# Reading an interface: a two-helix binder on a PTS sugar transporter subunit IIA

## The starting design and how it sits

The target is the PTS sugar transporter subunit IIA from Bacillaceae, part of a bacterial system that takes up sugars and phosphorylates them. The binder is a minibinder of 92 residues. The structures and the verdicts here are all computed; no experiment stands behind them.

Target sequence: MIYTHLINKELILMNGEFSSQKELFNEISDVLLDKNFVRRSFKKALFQREQEFPTGLETERLNIAIPHTDAIHVKEPFLYVIKLQKALPFIQMGTTNEWIDVDSIFVLGIKDPANQIGFLSLIMNKLQEETFTHEFNSLSSKEEMVTFLNHTFRSVHK

Starting design: MSKKEELKRKKRSARSNVIKLLLHFKGDNSEEGKKELKKFKDEFELSEEDYKEIEEIAKSAKNGKPEDAEKAFDEIMKILKKYFDKMEKELQ

Predicted complex (target, then binder):
């Protein structure tokens, strides 16, 4: 239940195409600022955080990144989901220079910092499930994605 | 499974297990945290020095800001990297 409140149809992009991580971060930060989810300081902080603590995550079936920054830059909690048409290079989480090609982006904004590491654990567990990755990859509309994510994150607090 | 693919699987499992370790210490569930740490010690044959250092990193992140857990994750992965590098070298 705690994570379903992050899901917003306005923050789902099913066919994102970006030429670089820089272009991606500029676009997502501008959208989030325009929709009043973040403070103006979010964009610079997001770039700096990714450089210091890379968020790329390679799995058997789906490579993602989970860009995020300090809660002080967030006004309203969110999860911004982007399926990429063309993979983007990110550095593998826990390394300084191991590049991977990322297929989807989960931009995370959590105002309660205690829930941040819990979300990382949840998403890493889901990425190991073949059924989750198969269905996530098969979705083609934001309406399907909203329904899927609400179902996936429903029972976290039971 | 090739030995190269097995190493990649171990790296992915280690990342997930480090997050679980940090979550247990953050939640004052030190018994489960020690179980996860023992699992690392056994799986990678950690030296006593590295085992103790990883425990200290996880304990210090418990009392810090949530972003300190991400710093702790990177520090622990840096310690594990020398074991990954040794395993990779032995595959050559």
């Amino acid at each position: 239940m705690i994570y379903t409140h992050l899901i917003n149809k306005e923050l789902i992009l099913m066919n994102g195409e970006f030429s670089s991580q820089k272009e991606l971060f500029n676009e997502i930060s501008d959208v989030l600022l325009d929709k009043n989810f973040v403070r103006r300081s979010f964009k610079k902080a997001l770039f700096q955080r990714e450089q210091e603590f890379p968020t790329g995550l390679e799995t058997e079936r789906l490579n993602i990144a989970i860009p995020h920054t300090d809660a002080i830059h967030v006004k309203e909690p969110f999860l911004y989901v982007i399926k990429l048409q063309k993979a983007l290079p990110f550095i593998q989480m826990g390394t300084t220079n191991e590049w991977i090609d990322v297929d989807s982006i989960f931009v995370l904004g959590i105002k309660d910092p205690a829930n941040q590491i819990g979300f990382l654990s949840l998403i890493m567990n889901k990425l190991q499930e073949e059924t989750f990755t198969h269905e996530f990859n098969s979705l083609s509309s934001k309406e399907e994605m909203v329904t899927f994510l609400n179902h996936t994150f429903r029972s976290v607090h039971k | 499974m090739s030995k190269k693919e097995e190493l990649k699987r171990k790296k992915r499992s280690a990342r997930s297990n480090v997050i679980k370790l940090l979550l247990h210490f953050k939640g004052d569930n030190s018994e489960e945290g020690k179980k996860e740490l023992k699992k690392f010690k056994d799986e990678f044959e950690l030296s006593e020095e590295d085992y103790k250092e990883i425990e200290e990193i996880a304990k210090s992140a418990k009392n810090g800001k949530p972003e300190d857990a991400e710093k702790a994750f990177d520090e622990i992965m840096k310690i594990l990297k020398k074991y990954f590098d040794k395993m990779e070298k032995e595959l050559q």

Two binder helices meet the target. On helix 1, Arg12 rests on target Thr59, Arg15 hydrogen-bonds to and packs against Gln92, Ile19 sits on Ser121 and Met124, and Leu22 reaches Ile117. On helix 4, Glu70 forms a salt bridge with target Arg49, hydrogen-bonds to His68 and Gln116, and also packs on His68. Around it, Pro66 lies on Pro113, Lys71 and Asp74 on Phe53, Phe73 on Met93 and Gly94, and Met77 on Gly94. One detail looks awkward: binder Glu67 is close to target Asp70, and both are negative.

This starting design is the first "current lead". Each new design mutates the current lead and replaces it only if it ranks higher.

## Lysine 8 to tyrosine

Q: Lys8, on helix 1, has no steady contact with the target. What happens when an aromatic ring replaces its charged chain?

A: The design ranks lower, and the current lead stays. The model finds no dependable placement for Tyr8, so there are no new contacts to read. Since Lys8 was not touching the target either, the contacts don't explain the drop.

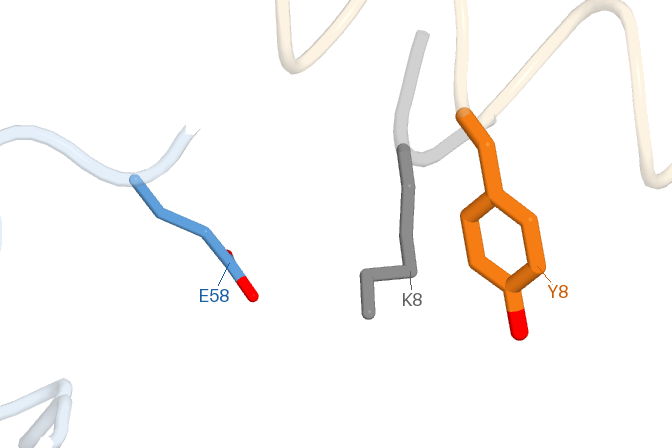
Lysine 8 to tyrosine, laid onto the earlier design's pose, with target Glu58 drawn; the old side chain is gray, the new one orange and the target blue. In every panel, a dashed line is a polar contact in that particular model; the discussion ignores those that don't recur across predictions.

## Lysine 20 to arginine

Q: Lys20, on helix 1, only grazes target Asn125. Arginine keeps the positive charge on a larger head group. Does that help?

A: This mutation is predicted to be damaging, and the lead is unchanged. Arg20 has no reliably modelled position. Because the charge is the same before and after, charge alone cannot account for the result.

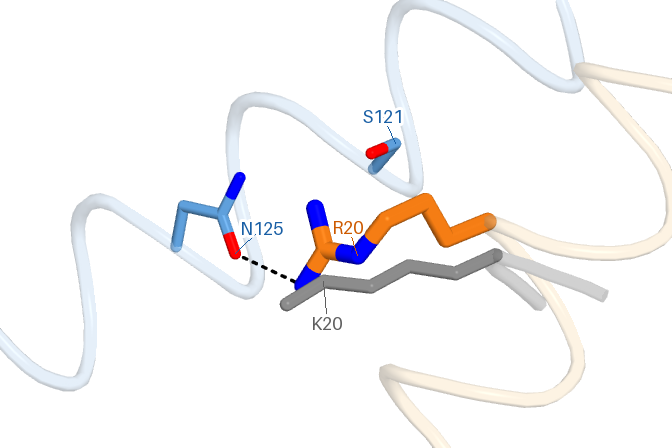
Lysine 20 to arginine, with target Ser121 and Asn125 drawn.

## Lysine 8 to phenylalanine, arginine 12 to lysine, arginine 15 to lysine

Q: Three helix 1 mutations arrive together. Lys8 has no steady partner, Arg12 packs on target Thr59, and Arg15 hydrogen-bonds to and packs on Gln92. Can lysines stand in for the two arginines?

A: The combination ranks lower, so the current lead holds. None of the three new side chains is placed with confidence. Lysine keeps the charge but has a smaller head group, which may weaken the grip, though this design cannot say which mutation does the harm.

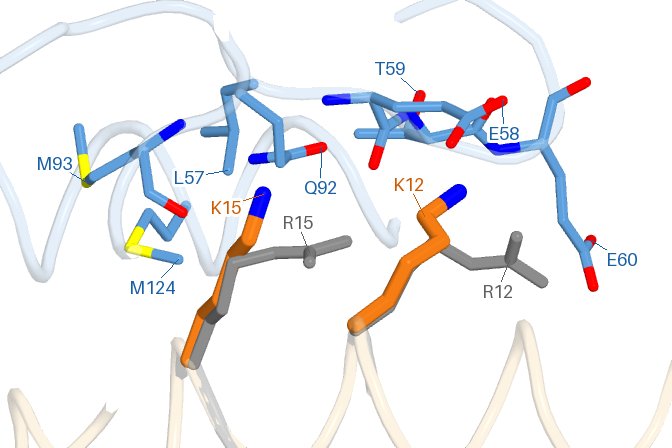
Arginine 12 to lysine and arginine 15 to lysine, laid onto the earlier design's pose, with target Leu57, Glu58, Thr59, Glu60, Gln92, Met93 and Met124 drawn.

## Arginine 15 to lysine

Q: Now one of those mutations stands alone. Arg15 has its hydrogen bond and packing with target Gln92 at stake. Is a positive charge enough here?

A: Apparently not: the design ranks lower and is set aside. Lys15 has no trustworthy position in the model. With charge conserved, the likelier loss is arginine's larger, more versatile hydrogen-bonding group, although that remains an inference.

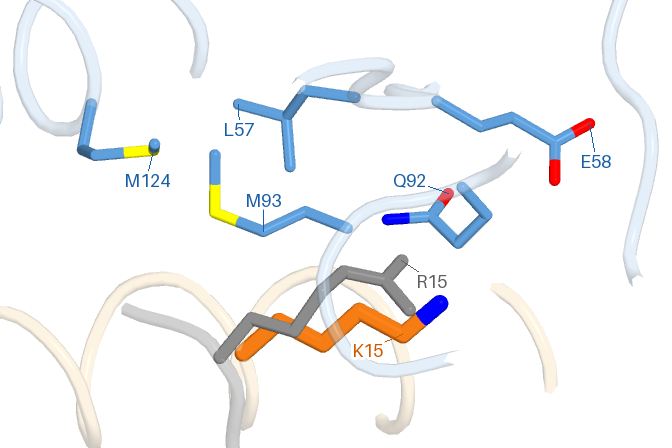
Arginine 15 to lysine, with target Leu57, Glu58, Gln92, Met93 and Met124 drawn.

## Lysine 11 to histidine, lysine 20 to serine, glutamate 67 to isoleucine

Q: Lys11 brushes target Glu98 and Lys20 brushes Asn125, both from helix 1. On helix 4, Glu67 sits near the like-charged Asp70. Does removing that clash of charges pay off when the two lysines change as well?

A: The trio is predicted to be damaging, and the lead remains. No clear interface emerges for any of the new residues. Any relief at position 67 could be masked by the loss of two positive charges, so the mutations cannot be judged one by one.

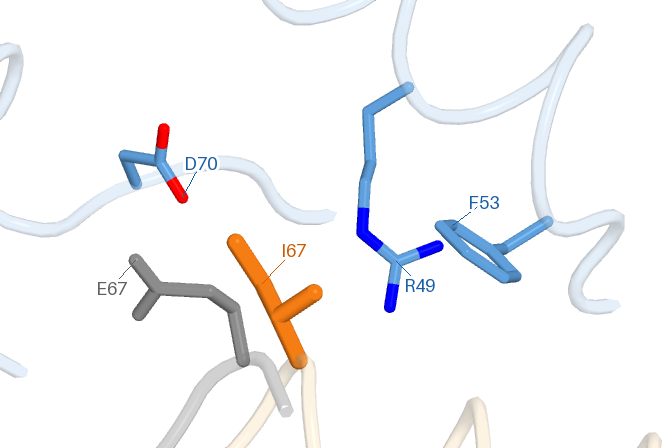
Glutamate 67 to isoleucine, with target Arg49, Phe53 and Asp70 drawn.

## Phenylalanine 73 to methionine

Q: Phe73, on helix 4, lays its ring on target Met93 and Gly94. Methionine is also apolar, but flexible and without a ring. Is it an adequate substitute?

A: It ranks lower, leaving the current lead in place. The model cannot settle Met73 against the target. Greasiness survives this mutation while aromaticity does not, so the ring itself probably matters.

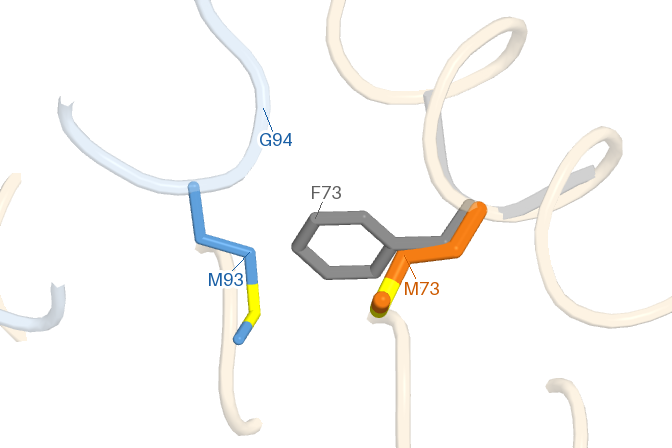
Phenylalanine 73 to methionine, laid onto the earlier design's pose, with target Met93 and Gly94 drawn.

## Lysine 20 to threonine

Q: Lys20 makes only a marginal contact with target Asn125. What if a short, uncharged, polar residue takes its place?

A: The lead survives again, as this design ranks lower. Thr20 gets no firm placement. Arginine keeps the charge and threonine drops it, yet both fall short here, and so slight an original contact doesn't explain why.

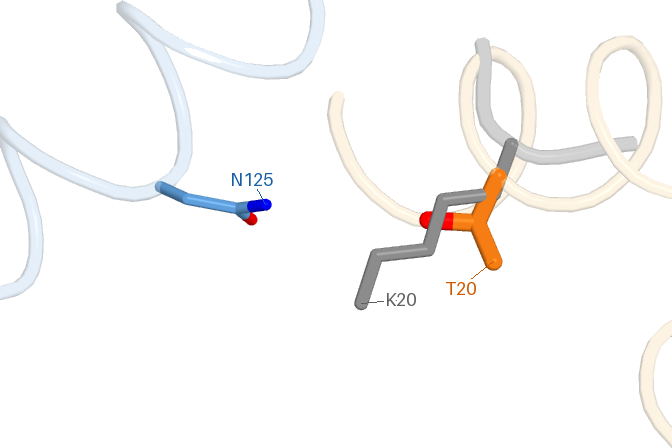
Lysine 20 to threonine, with target Asn125 drawn.

## Methionine 77 to isoleucine

Q: Met77, on helix 4, packs on target Gly94. Isoleucine is apolar too, but stiffer and branched. Does the swap go unnoticed?

A: It does not; the mutation is predicted to be damaging and is not kept. Ile77 lacks a convincing pose. Both residues are apolar, so polarity is not the cause, and a difference in shape is only a possibility.

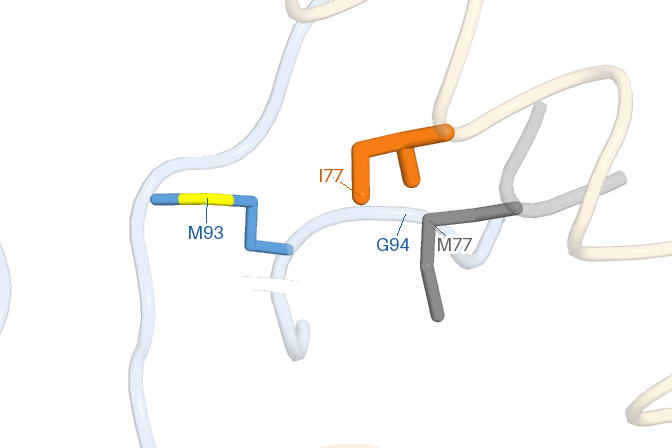
Methionine 77 to isoleucine, with target Met93 and Gly94 drawn.

## Arginine 15 to asparagine, serine 16 to glutamine, aspartate 74 to leucine

Q: Arg15 holds target Gln92, Ser16 skims Met124, Asn125 and Gln128, and on helix 4 Asp74 packs on Phe53. What is the net effect of a shorter polar residue, a longer polar one and an apolar one?

A: Together they rank lower, and the current lead carries on. The modelled interface is too uncertain to assign contacts to any of them. Asparagine gives up arginine's charge and length, a plausible cost, but the blame cannot be divided among the three.

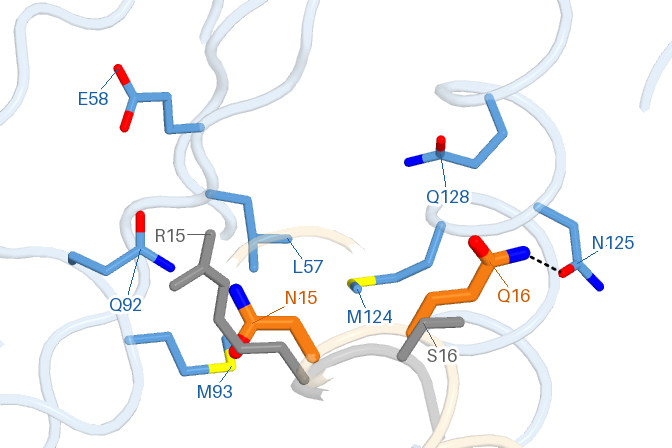
Arginine 15 to asparagine and serine 16 to glutamine, with target Leu57, Glu58, Gln92, Met93, Met124, Asn125 and Gln128 drawn.

## Isoleucine 19 to arginine

Q: Ile19, in the middle of helix 1's contact face, packs on target Ser121 and Met124. Can a long, charged chain work there?

A: The prediction says no: the design ranks lower and the lead stands. Arg19 has no well-defined seat. A charge placed beside apolar Met124 is probably a poor trade for isoleucine's compact, apolar surface.

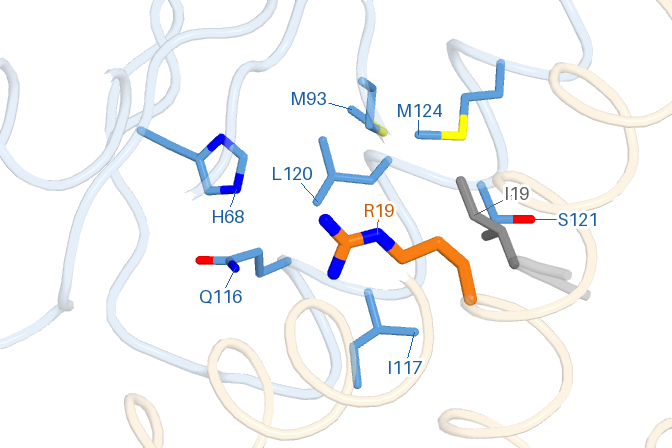
Isoleucine 19 to arginine, with target His68, Met93, Gln116, Ile117, Leu120, Ser121 and Met124 drawn.

## Phenylalanine 73 to glycine

Q: Return to Phe73 and its contacts with target Met93 and Gly94. What if the side chain is removed altogether?

A: This design ranks lower as well, so the lead is kept. The model gives no secure arrangement around Gly73. Glycine has no side chain to cover Met93, and it also tends to loosen a helix; either could contribute.

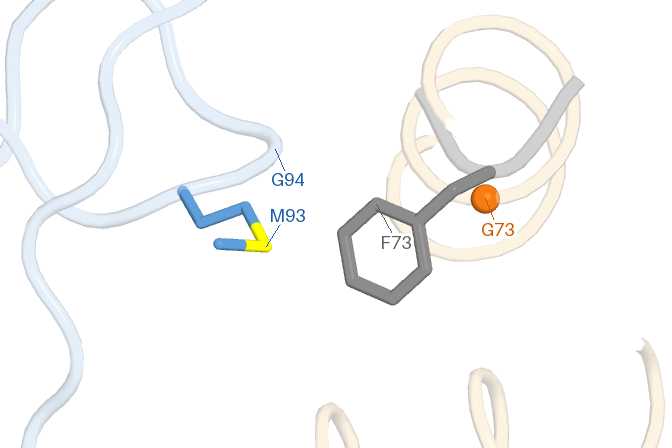
Phenylalanine 73 to glycine, with target Met93 and Gly94 drawn.

## Aspartate 74 to phenylalanine

Q: Asp74, on helix 4, packs on target Phe53 despite its negative charge. What does a large aromatic ring do in its place?

A: The design ranks far higher and becomes the current lead. Phe74 now packs on Phe53, Pro54, Met93 and Gly94. Elsewhere, Arg12 and Arg15 gain salt bridges with target Glu58, Ile19 reaches Ile117, and the like-charge pairing of Glu67 with Asp70 disappears. A broad apolar ring likely suits this largely apolar patch better than a small charged group.

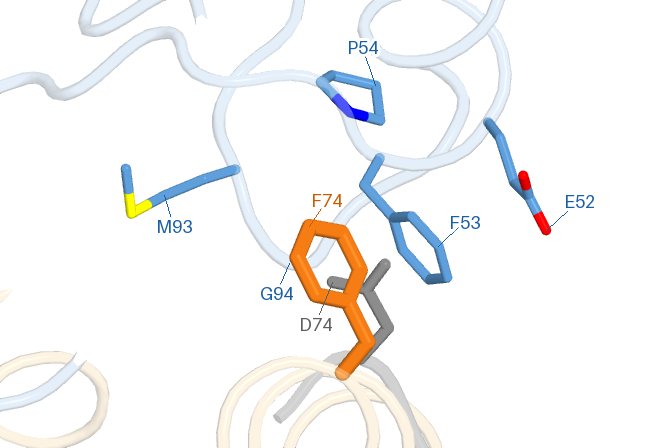
Aspartate 74 to phenylalanine, with target Glu52, Phe53, Pro54, Met93 and Gly94 drawn.

## Serine 16 to methionine, lysine 20 to methionine, phenylalanine 44 to leucine

Q: In the new lead, Ser16 barely meets target Met124, while Lys20 and Phe44 have no steady contact. Phe44 belongs to helix 2, away from the interface. Do two methionines on helix 1 and a leucine on helix 2 add anything?

A: They do, by a wide margin: the trio ranks far higher and is carried forward as the current lead. Met16 packs on Met124 and Gln128, and Met20 on Ser121 and Met124, while Leu44 still touches nothing. The binder also shifts. Arg15 and Ile19 both gain Leu57, and Ile19 gains Met93 but gives up Ile117 and Ser121; Arg12 loses its salt bridge with Glu58. More apolar surface facing Met124 is a reasonable explanation, though the three mutations are not separated.

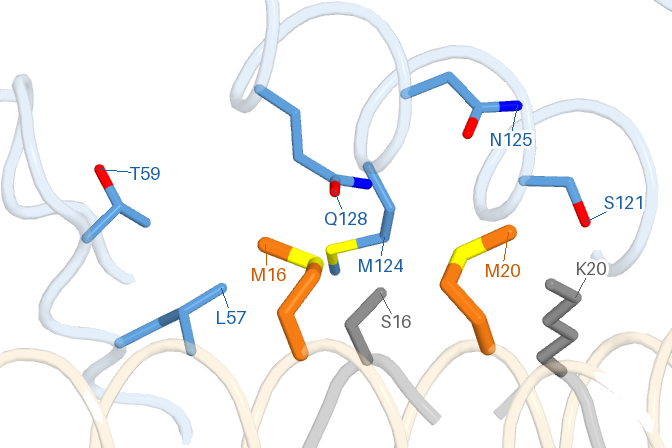
Serine 16 to methionine and lysine 20 to methionine, with target Leu57, Thr59, Ser121, Met124, Asn125 and Gln128 drawn.

## Isoleucine 19 to tryptophan, glutamate 70 to aspartate, methionine 77 to serine

Q: Ile19 packs on target Leu57, Met93 and Met124. Glu70 bridges Arg49, packs on Phe53 and hydrogen-bonds to His68, and Met77 packs on Gly94. Do a bulkier ring, a shorter acid and a small polar residue improve on that?

A: The combination ranks lower, so the lead does not change. Yet Trp19 touches Met93, Ile117, Leu120 and Met124, and its backbone hydrogen-bonds to Ser121. Asp70 keeps the salt bridge, the hydrogen bond and Phe53, and adds packing on His68; Ser77 stays on Gly94. Arg12 regains its salt bridge with Glu58, but Arg15 loses Leu57 and Met16 loses Gln128. The contacts don't clearly explain the lower rank, a reminder that more contacts need not mean a better prediction.

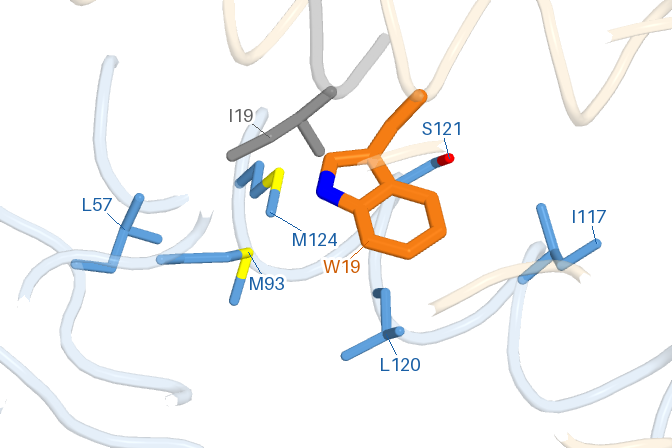
Isoleucine 19 to tryptophan, with target Leu57, Met93, Ile117, Leu120, Ser121 and Met124 drawn.

## Methionine 77 to glutamate

Q: Met77 still packs on target Gly94. Can a negatively charged residue do better at this spot on helix 4?

A: Yes, it is predicted to be advantageous, and the design takes over as the current lead. Glu77 packs on Gly94 and Thr95. Meanwhile Arg15 gains a salt bridge with target Glu98 while losing Leu57, Phe74 trades Thr96 for Phe53, and the like-charge pairing of Glu67 with Asp70 is gone. A polar chain probably fits beside Thr95, though the changes elsewhere may matter as much.

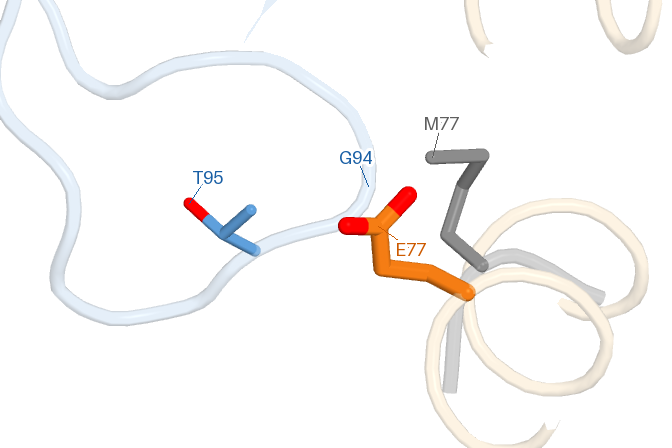
Methionine 77 to glutamate, with target Gly94 and Thr95 drawn.

## Arginine 12 to leucine

Q: Arg12, on helix 1, now packs on target Glu58, Thr59 and Glu60. Would an apolar side chain serve as well?

A: Far from it: the design ranks far lower, and the lead stays put. Leu12 cannot be placed with any confidence. With two acidic target residues alongside, losing the positive charge is the likely problem.

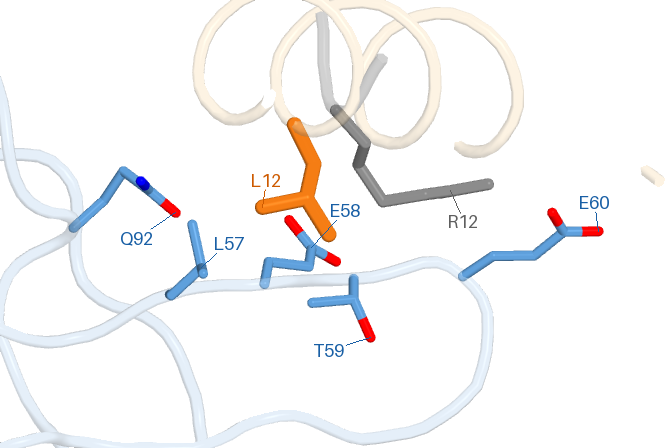
Arginine 12 to leucine, laid onto the earlier design's pose, with target Leu57, Glu58, Thr59, Glu60 and Gln92 drawn.

## Isoleucine 19 to leucine

Q: Ile19 packs on target Leu57, Met93 and Met124. Leucine has the same size and greasiness but branches differently. Does the interface notice?

A: Hardly. The mutation is predicted to be tolerated, ranking about level with the lead, which is retained. Leu19 keeps Met93 and Met124 but lets go of Leu57. Similar size and polarity probably explain the near tie.

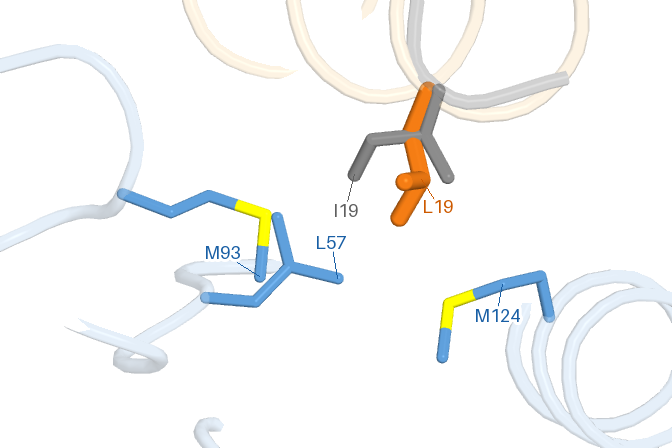
Isoleucine 19 to leucine, with target Leu57, Met93 and Met124 drawn.

## Lysine 35 to arginine, glutamate 70 to aspartate, leucine 91 to alanine

Q: Lys35 on helix 2 and Leu91 near the end of helix 4 have no steady target contact. Glu70 holds its salt bridge with target Arg49 and packs on Phe53. What does this mostly conservative set do?

A: Very little: the set is predicted to be tolerated, ranks about the same, and does not displace the lead. Asp70 keeps both the salt bridge and the packing on Phe53, while Arg35 and Ala91 remain without steady contacts. Retaining the negative charge opposite Arg49 likely helps keep the balance.

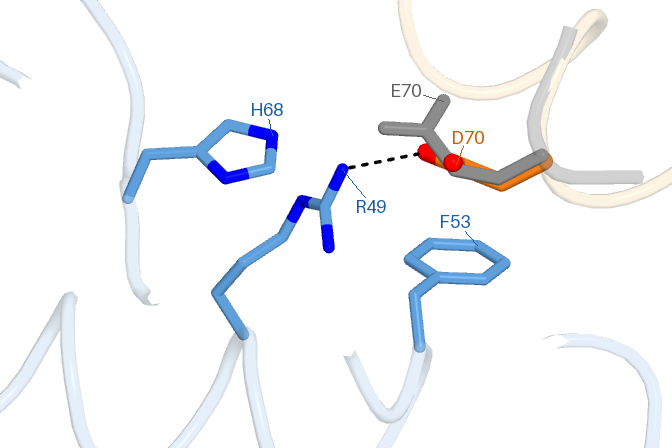
Glutamate 70 to aspartate, with target Arg49, Phe53 and His68 drawn.

## The overall best design

The best design is the one that gained glutamate 77. It carries five mutations relative to the start: serine 16 to methionine, lysine 20 to methionine, phenylalanine 44 to leucine, aspartate 74 to phenylalanine and methionine 77 to glutamate. It ranks far higher than the starting design, and its interface is modelled with confidence.

Final design: MSKKEELKRKKRSARMNVIMLLLHFKGDNSEEGKKELKKFKDELELSEEDYKEIEEIAKSAKNGKPEDAEKAFFEIEKILKKYFDKMEKELQ

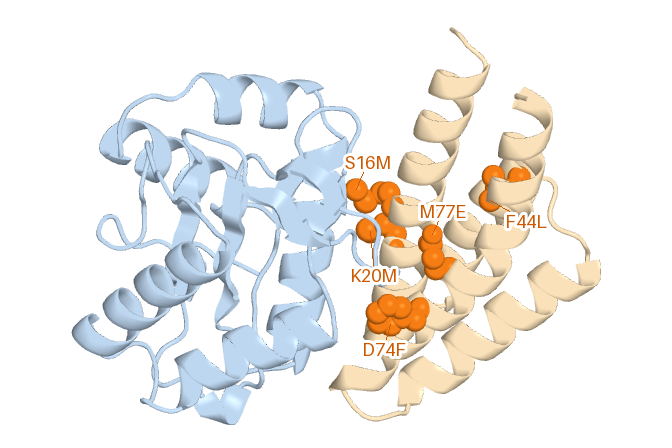
The whole final complex, with the target in pale blue, the binder in pale orange, and the side chains that differ from the start shown as orange spheres.

## What this target wants from a binder

The predictions favor a binder that lays two helices across this surface, each with its own chemistry.

On helix 4, they favor aromatic rings at positions 73 and 74, against target Phe53, Met93 and Gly94. Methionine and glycine both fall short at 73. At 74, phenylalanine is a large gain on its own, whereas leucine was tried only in company. Position 70 favors an acid facing Arg49; aspartate holds that salt bridge, but it was never tested alone. At 77, glutamate beside Gly94 and Thr95 is preferred to methionine, and isoleucine does poorly.

On helix 1, the predictions favor arginine at 12, near target Glu58 and Glu60, and at 15, near Gln92 and Glu98. Leucine at 12 is strongly disfavored, and lysine at 15 is not an equal replacement. Position 19 wants a medium-sized apolar chain over Met93 and Met124: isoleucine and leucine are nearly equivalent, while arginine does badly. Methionines at 16 and 20 look promising against Met124, but they arrived together with a change at 44, so their separate value is unknown.

What to avoid, then, is a charge in the apolar center of helix 1, the loss of aromatic cover at 73, and the loss of arginine beside the target's acids. Some caution is due, because many of these mutations were tried only on the starting design, before the binder shifted. Contact counting has limits too: a larger side chain at 19 touched more of the target in a design that still ranked lower.